# Designing a minibinder against an Actinomycetes glycosyltransferase family 4 protein

Target sequence: MILTVARLAPQKGLDTLLDASRRWARRTSVPRVAVAGEGPLRAELQERVDAERLPVRLVGHRDDIADLMAAADVFVLPSLWEGPSLVMMEAMRAALPAVATRVGGIPERYANASLLVPPRDAGALATRGGPGPGRRSDFANRLRAAAAMKAVTLPTESDAVAQLEALYAELATDRGFPPRQSTV

Starting binder sequence: SYEEMLSAYREFKRNLEKLGLPVPSEEDFAQMYDIGLDMSMYRHKPGYEKAVERARKLMKRVLERKR

Modelled complex:
């Protein structure tokens, strides 16, 4: 199973995923593609899936993302831009082989733990994200191990917030916050 | 994920309110949060100071709007 977890919005490049899925649909062994999430593009994406008979299921919002990742063979994130990408952190924690676009913060954080493809390149995405030798080879095992090793180094939400708080409070104080003697 | 960012925002907001400090908008915090994950990831590595400077620049702009 190929898994994507994303808000159904233009940023997430889901048209590229559907284009890649059209290529996968022509293979002898057609992979199942699950897309978890909600967003403004849901209706448009569903119409395209139905019209083109794509092997894609839009499963909606899920509270069991860890279980979905445990059941998946590969995680795909075809975004047009990304920050730290919390969903990539979840994929690393699941030791899930990942294919992502080379955008934003992804290369710096995950190049050693995932396969990277150009954004908007459905051919490259289909090649790296589809059924192939990676499922049962030493290469797939190496990607699982790399993801697991990456997960050990990932930040926690609390660490990020604590650092932001310290810095923001310092800067706010230097600029005269809180305002003195506000009448309450 | 968006839910994790919102959880972080609620914690950040609570802590700033206790200090009487101005609270950024959710949209501005989302940008800070991305940088905060970088700061945490690179804390003992090259690139940490660059991430901190990115955070400082954003926070200064946000605080200017709170005047």
């Amino acid at each position: 199973m190929i898994l994507t977890v994303a808000r159904l919005a233009p940023q997430k490049g889901l048209d590229t995923l559907l284009d890649a899925s059209r290529r996968w649909a022509r293979r002898t062994s057609v992979p199942r593609v699950a897309v978890a999430g909600e967003g403004p593009l849901r209706a448009e994406l569903q119409e395209r899936v139905d019209a083109e008979r794509l092997p894609v299921r839009l499963v909606g919002h899920r509270d069991d993302i860890a279980d979905l990742m445990a059941a998946a063979d590969v995680f795909v994130l075809p975004s047009l831009w990304e920050g730290p990408s919390l969903v990539m952190m979840e994929a690393m924690r699941a030791a899930l082989p990942a294919v992502a676009t080379r955008v934003g913060g992804i290369p710096e954080r995950y190049a050693n733990a995932s396969l990277l493809v150009p954004p908007r390149d459905a051919g490259a995405l289909a090649t790296r994200g589809g059924p192939g030798p990676g499922r049962r080879s030493d290469f797939a095992n190496r990607l699982r191990a790399a993801a697991a090793m990456k997960a050990v180094t990932l930040p926690t939400e609390s660490d990020a917030v604590a650092q932001l708080e310290a810095l923001y409070a310092e800067l706010a104080t230097d600029r005269g916050f809180p305002p003195r003697q506000s009448t309450v | 994920s968006y839910e994790e960012m919102l959880s972080a925002y609620r914690e950040f907001k609570r802590n700033l309110e206790k200090l009487g400090l101005p609270v950024p908008s959710e949209e501005d915090f989302a940008q800070m949060y991305d940088i905060g994950l970088d700061m945490s990831m690179y804390r003992h590595k090259p690139g940490y100071e660059k991430a901190v400077e990115r955070a400082r620049k954003l926070m200064k702009r946000v605080l200017e709007r709170k005047r």

All structures here are modeled, so every effect on binding is a prediction rather than a measurement.

## The hydrophobic patches around target L86 and L164

The variant carrying E11→Q and L37→V shows a loss in predicted affinity, so the starting binder remains the parent sequence. In binder helix 1, Q11 keeps the contact with target V161 and removes a negative charge near target E157 and E165. In helix 2, V37 still meets target L86 and M89 but no longer reaches A160, and binder Y48 loses its hydrogen bond to target Q163. The shorter side chain may cost more than the charge relief gains, though the two effects cannot be separated.

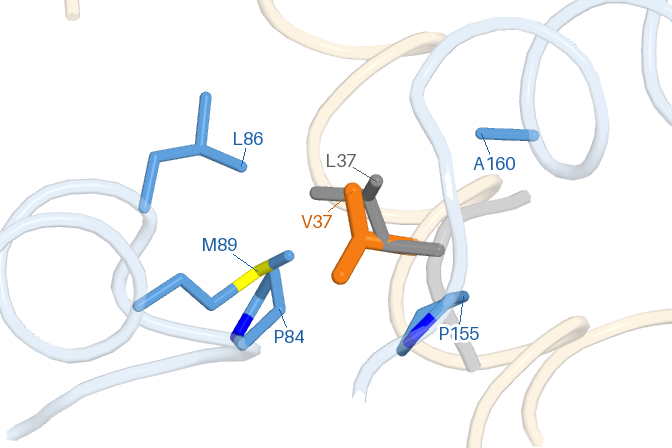
L37→V, with the old side chain in gray, the new one in orange, and target P84, L86, M89, P155 and A160 in blue. Throughout, dashed lines are the polar contacts of just the one model drawn; the text goes by what most predictions agree on, which may be fewer bonds.

Following M5→P and M59→Y, the target is predicted to be bound about as well as by the parent sequence, and neither replacement is kept. Binder P5 rests against target L86, which methionine only grazes. In helix 3, Y59 covers the same target residues as M59: L164, L167, Y168 and L171. This hydrophobic surface seems to have room for an aromatic ring.

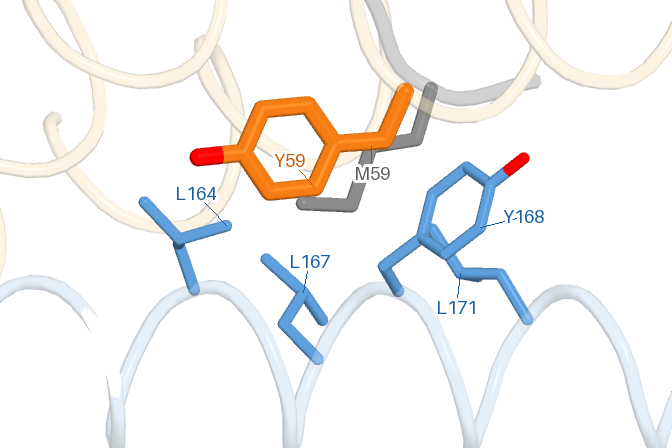
M59→Y beside target L164, L167, Y168 and L171.

Combining S40→A with M59→K is expected to weaken the complex greatly, and the parent sequence stands. The variant cannot be placed reliably on the target, so its contacts are unknown. In the parent, S40 touches target P155, while M59 lies among nonpolar target side chains. Burying a lysine charge there is a plausible cause, although it is not tested alone.

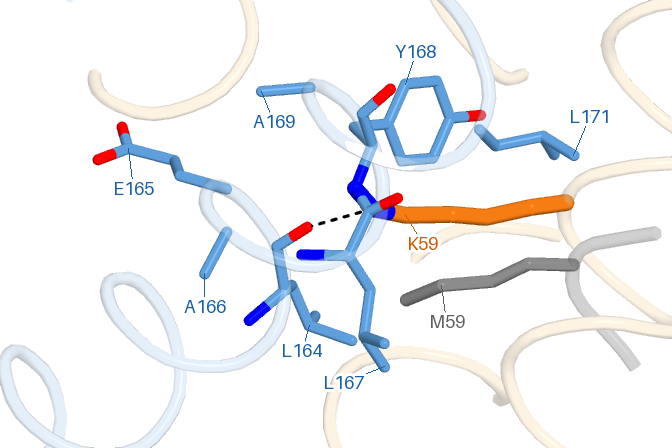
M59→K with the target helix that includes L164, L167, Y168 and L171.

## The binder's N-terminus and the contacts of helices 2 and 3

For the variant with E4→T and D38→L, computed binding is stronger than that of the parent sequence, and both replacements are carried forward. Binder E4 only brushes target E157, whereas T4 sits against target L86 and E157 and hydrogen bonds to E90. Binder S1 also engages, touching target I65 and bonding to E90 through backbone and side chain. In helix 2, L38 trades a salt bridge with target R109 for nonpolar contact with P84. Small hydroxyl side chains appear to suit the acidic E90, but either replacement could supply the gain.

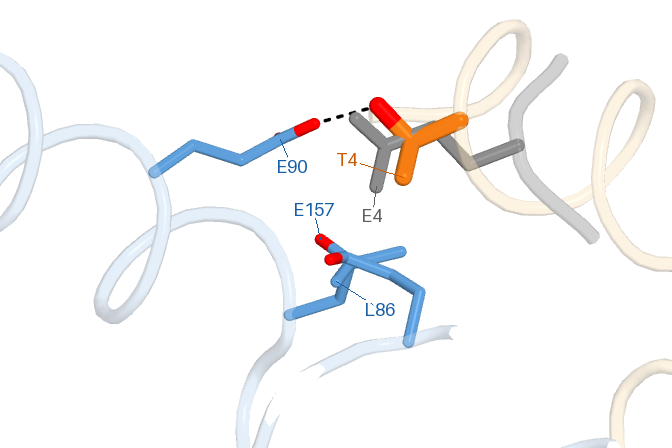
E4→T beside target L86, E90 and E157.

The E11→F and Y33→E variant loses predicted affinity and is set aside. Binder F11 escapes the like charge of target E165 but gives up V161 and finds no stable partner. At binder position 33, a ring lying against target E157 becomes a carboxylate next to it, which probably causes repulsion. The binder's N-terminus also loses contact with target D63, I65 and L86.

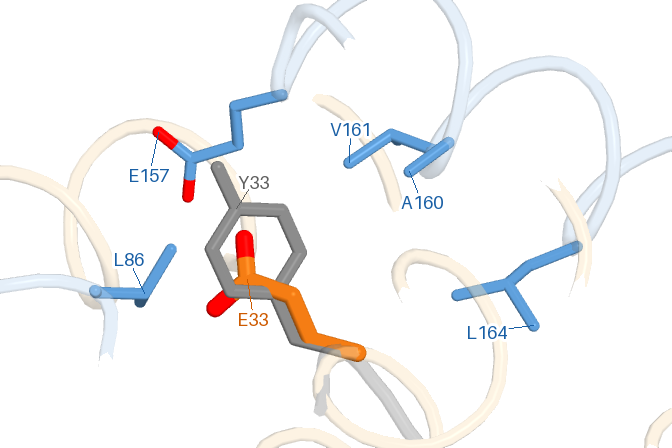
Y33→E among target L86, E157, A160, V161 and L164.

After M39→Q and L63→V, the target is expected to be bound far less well than by the parent sequence, which is retained. No dependable model of the complex emerges. In the parent, M39 touches target Q163, and L63 nestles among target Y168, L171, A172, R175 and F177. Valine may be too short to fill that site, but the more polar residue at position 39 could also be responsible.

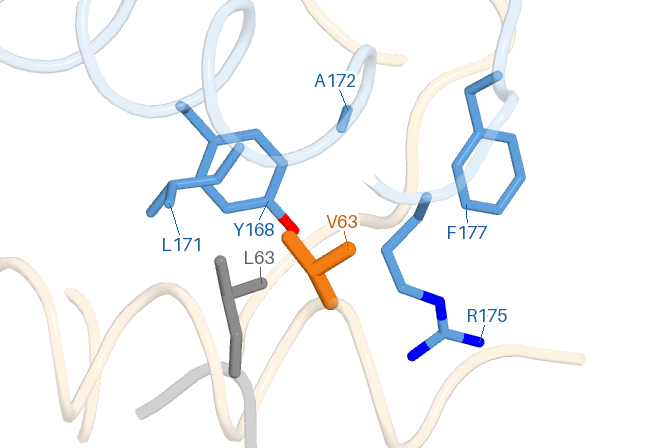
L63→V among target Y168, L171, A172, R175 and F177.

Together, T4→E and D34→N are expected to weaken the complex, and neither is adopted. The restored binder E4 forms a salt bridge with target R93, but the threonine's contacts disappear, as does the hold of binder S1 on target I65 and E90. Binder N34 leaves target P84 and only skims L86, while binder K45 comes near the like-charged target R109. The new salt bridge apparently cannot make up for these changes.

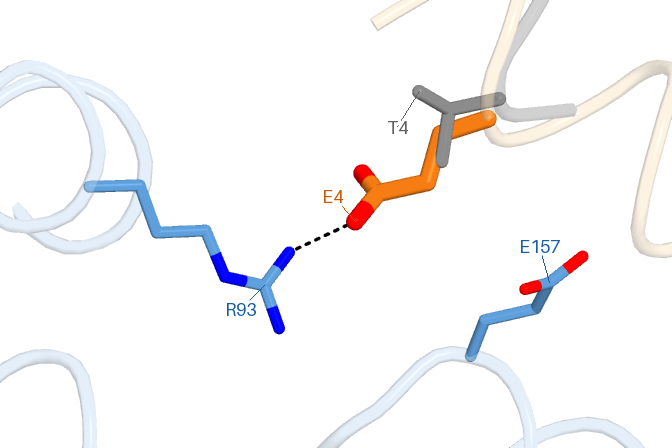
T4→E near target R93 and E157, with the old binder superimposed on the new pose.

With D34→L alone, modeled binding is weaker than that of the parent sequence, so the aspartate stays. Like asparagine, binder L34 loses target P84 and hardly reaches L86. Binder Y42 picks up P84, but S1 loses target I65 and its side-chain bond to E90, and binder E3 loses its hydrogen bond to target H61. Aspartate may help set how the whole binder sits, although its own contact does not reveal why.

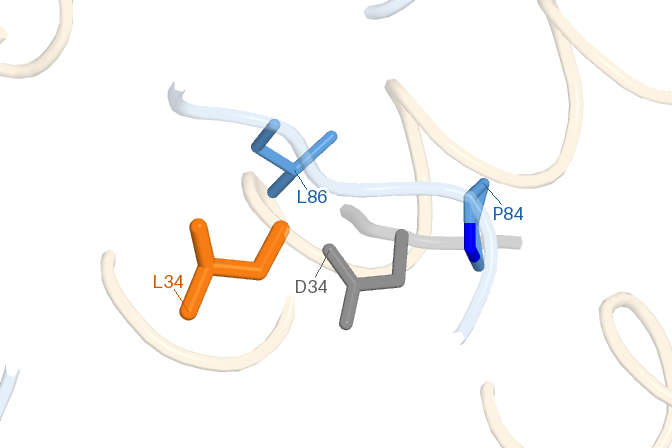
D34→L beside target P84 and L86.

## Binder helix 2 and the edges of the interface

The variant pairing S40→A with A51→I gains predicted affinity and becomes the parent sequence. Binder A40 stays against target P155 while giving up the serine's hydrogen bond to Q163, and binder Y42 gains contact with target E108. Position 51, in binder helix 3, has no lasting contact with the target before or after. Alanine may suit the nonpolar proline ring, or isoleucine may firm up the binder's fold, but the contacts do not settle the cause.

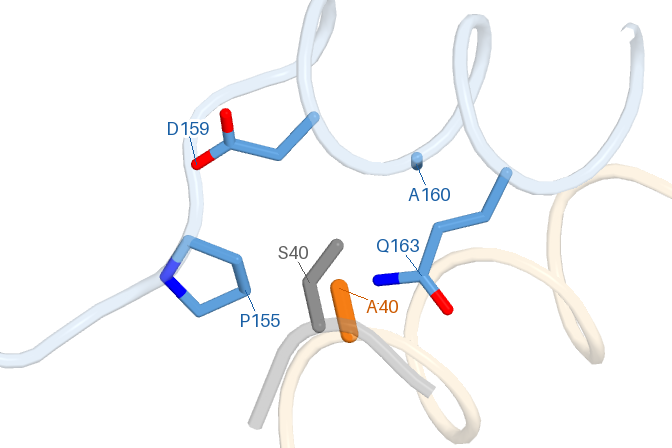
S40→A near target P155, D159, A160 and Q163.

Following M39→Q and M59→L, the target is predicted to be bound much more weakly than by the parent sequence, and the variant is dropped. Binder Q39 still touches target Q163. Binder L59 keeps target L167, Y168 and L171 but misses L164, which both methionine and tyrosine reach. The binder gains contacts with target S158 and D159, while its N-terminus loses those with H61 and L86. Reach at position 59 may matter, yet M39→Q is shared with an earlier large loss and remains just as suspect.

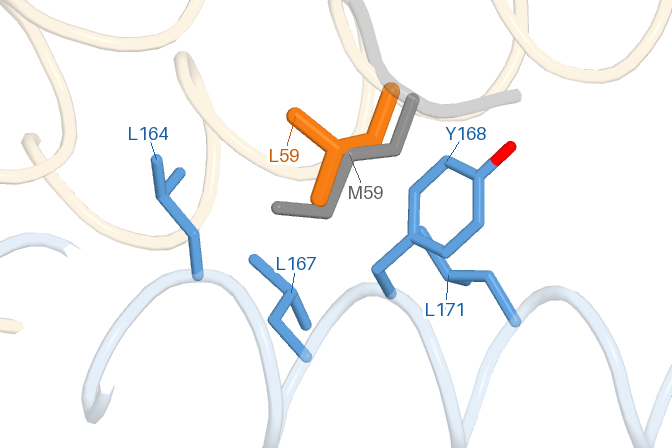
M59→L beside target L164, L167, Y168 and L171, with the old binder superimposed on the new pose.

The pair P22→M and G36→D is expected to weaken the complex severely and is not kept. Where this variant would sit on the target is uncertain. In the parent, loop residue P22 leans on target F177 and makes a backbone hydrogen bond to Y168, while binder G36 lies at the edge of contact with target A160 and L164. Losing proline could loosen the loop, and aspartate could force a charge against a nonpolar surface.

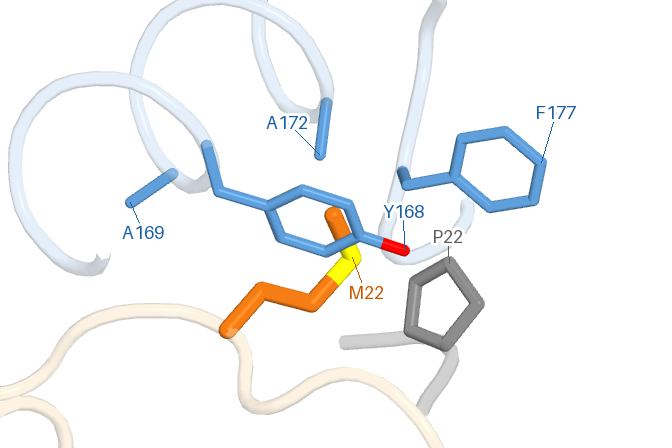
P22→M near target Y168, A169, A172 and F177, with the variant superimposed on the earlier design's pose.

For the E3→R variant, predicted binding is weaker than that of the parent sequence, so glutamate remains. Binder E3 hydrogen bonds to target H61 and lies against both H61 and D63, whereas R3 makes no persistent contact. Binder S1 also loses its bonds to target E90, and binder T4 parts from target L86. A positive charge might look attractive near an aspartate, but the glutamate–histidine pairing seems to help seat the whole N-terminus.

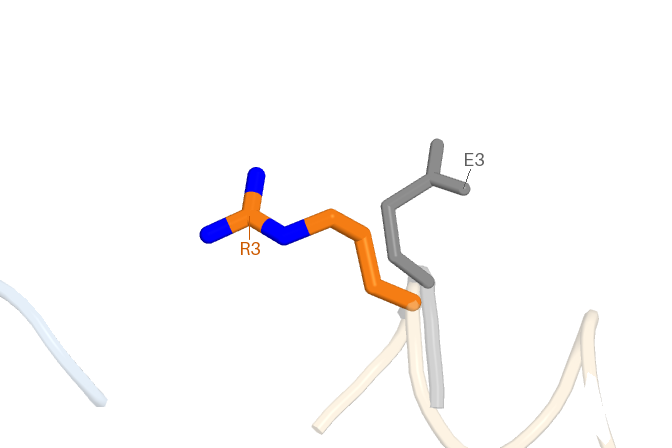
E3→R, with the old binder superimposed on the new pose and no target residue near enough to be drawn.

## The target helix from E157 to Y168

Variant G36→A shows essentially no change in predicted affinity, and the parent sequence keeps its glycine. The added methyl group reaches target L164. Binder Y33 and M39 gain contacts with target V161 and L167, respectively, while binder E11 and F12 lose V161. A small nonpolar side chain seems to fit here, redistributing the packing without improving it.

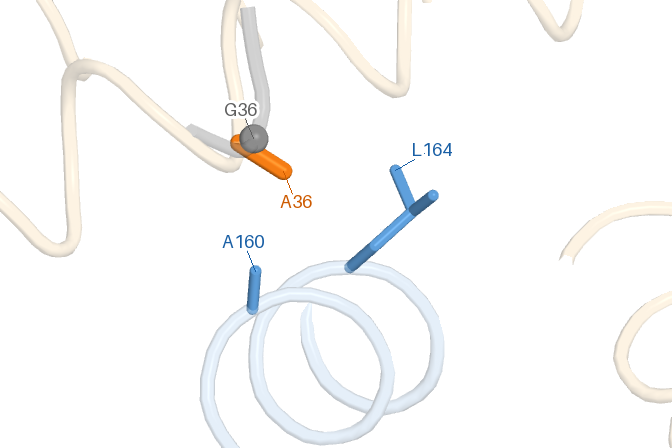
G36→A beside target A160 and L164.

Following Y33→F, the target is predicted to be bound better than by the parent sequence, and the replacement is carried forward. Without its hydroxyl, the ring keeps target A160 and shifts its other contact from L86 to E157. The gain comes even though binder P24 and F29 lose target Y168 and L164, and binder R56 loses its salt bridge with target E170. Phenylalanine may avoid the cost of burying a polar group, but the contacts alone do not explain the improvement.

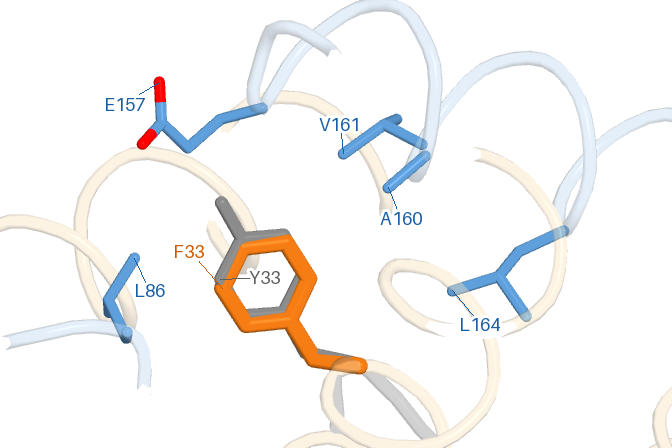
Y33→F among target L86, E157, A160, V161 and L164.

Making F12→K and L21→I together is expected to weaken the complex greatly, so the parent sequence is unchanged. Binder F12 spans target V161, L164, E165 and Y168, whereas K12 forms a salt bridge with E165 but abandons L164 and Y168. In the binder loop, I21 keeps target A172 and exchanges A169 and F177 for Y168. Losing aromatic cover over the hydrophobic helix face probably outweighs the new charge pair, though the loop replacement may contribute.

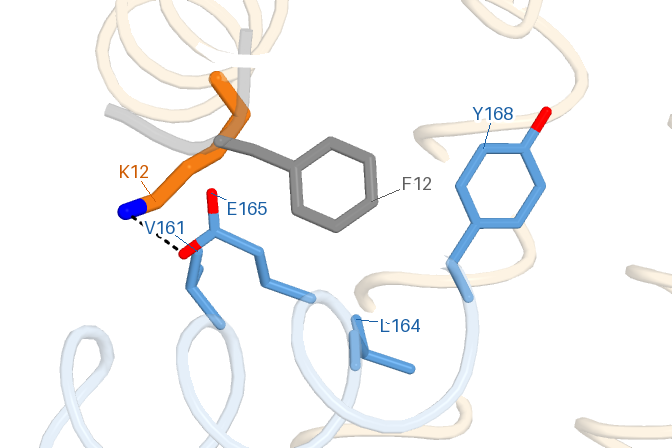
F12→K beside target V161, L164, E165 and Y168.

## The binder's ends and the surface around target L86

For the variant with S1→A and E64→Q, computed binding is weaker than that of the parent sequence, and neither replacement is retained. Binder A1 keeps the backbone hydrogen bond to target E90 and touches L86, but loses I65 and the hydroxyl's bond to E90. At the binder's other end, neutral Q64 cannot maintain the salt bridge with target R175. Each replacement removes a polar interaction, and the return of the bridge between binder R56 and target E170 apparently does not compensate.

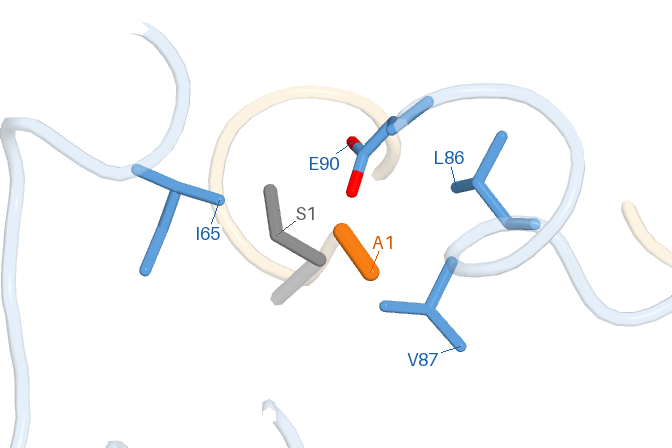
S1→A near target I65, L86, V87 and E90.

The L37→I and Y42→W variant shows a large loss in predicted affinity and is not adopted. Binder I37 holds target P84, M89 and A160 but loses L86. Binder W42 lies against target R109, giving up the tyrosine's packing and hydrogen bond with E108. Isoleucine, like the valine tried earlier, branches close to the backbone and may fit this helical site less well than leucine, but neither is tested alone.

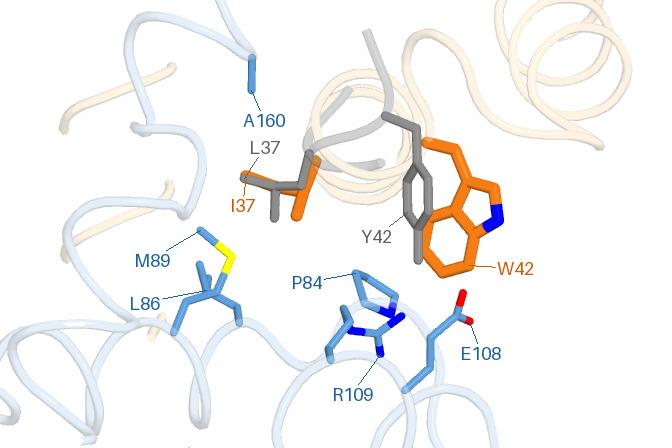
L37→I and Y42→W with target P84, L86, M89, E108, R109 and A160.

## The whole interface

The best design is the Y33→F variant, which also inherits E4→T, D38→L, S40→A and A51→I. It is predicted to bind far better than the starting binder, and its interface is modeled with confidence.

Final binder sequence: SYETMLSAYREFKRNLEKLGLPVPSEEDFAQMFDIGLLMAMYRHKPGYEKIVERARKLMKRVLERKR

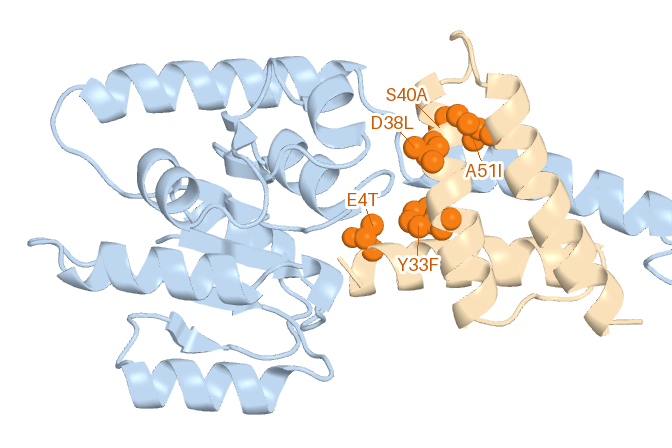
The final complex, with the target in pale blue, the binder in pale orange, and side chains that differ from the start as orange spheres.

The predictions favor broad hydrophobic cover of the target surface from A160 to F177, supplied by binder F12, L21, P22, M32, F33, M59 and L63. Phenylalanine is preferred to tyrosine at position 33, position 59 appears to accept methionine or tyrosine, and position 36 accepts glycine or alanine. Along binder helix 2, the favored arrangement has L37 against target L86 and M89, D34 and L38 at target P84, M39 at target Q163, and a small A40 at target P155.

Around this core, the models favor specific polar partners: hydroxyl side chains at binder positions 1 and 4 for target E90, glutamate at 3 for target H61, tyrosine at 42 for target E108, and glutamate at 64 for target R175. Single replacements argue against arginine at 3 and leucine at 34. Paired replacements argue, less conclusively, against charges at 12, 33, 36 and 59, glutamine at 39, and β-branched substitutes for the leucines at 37 and 63.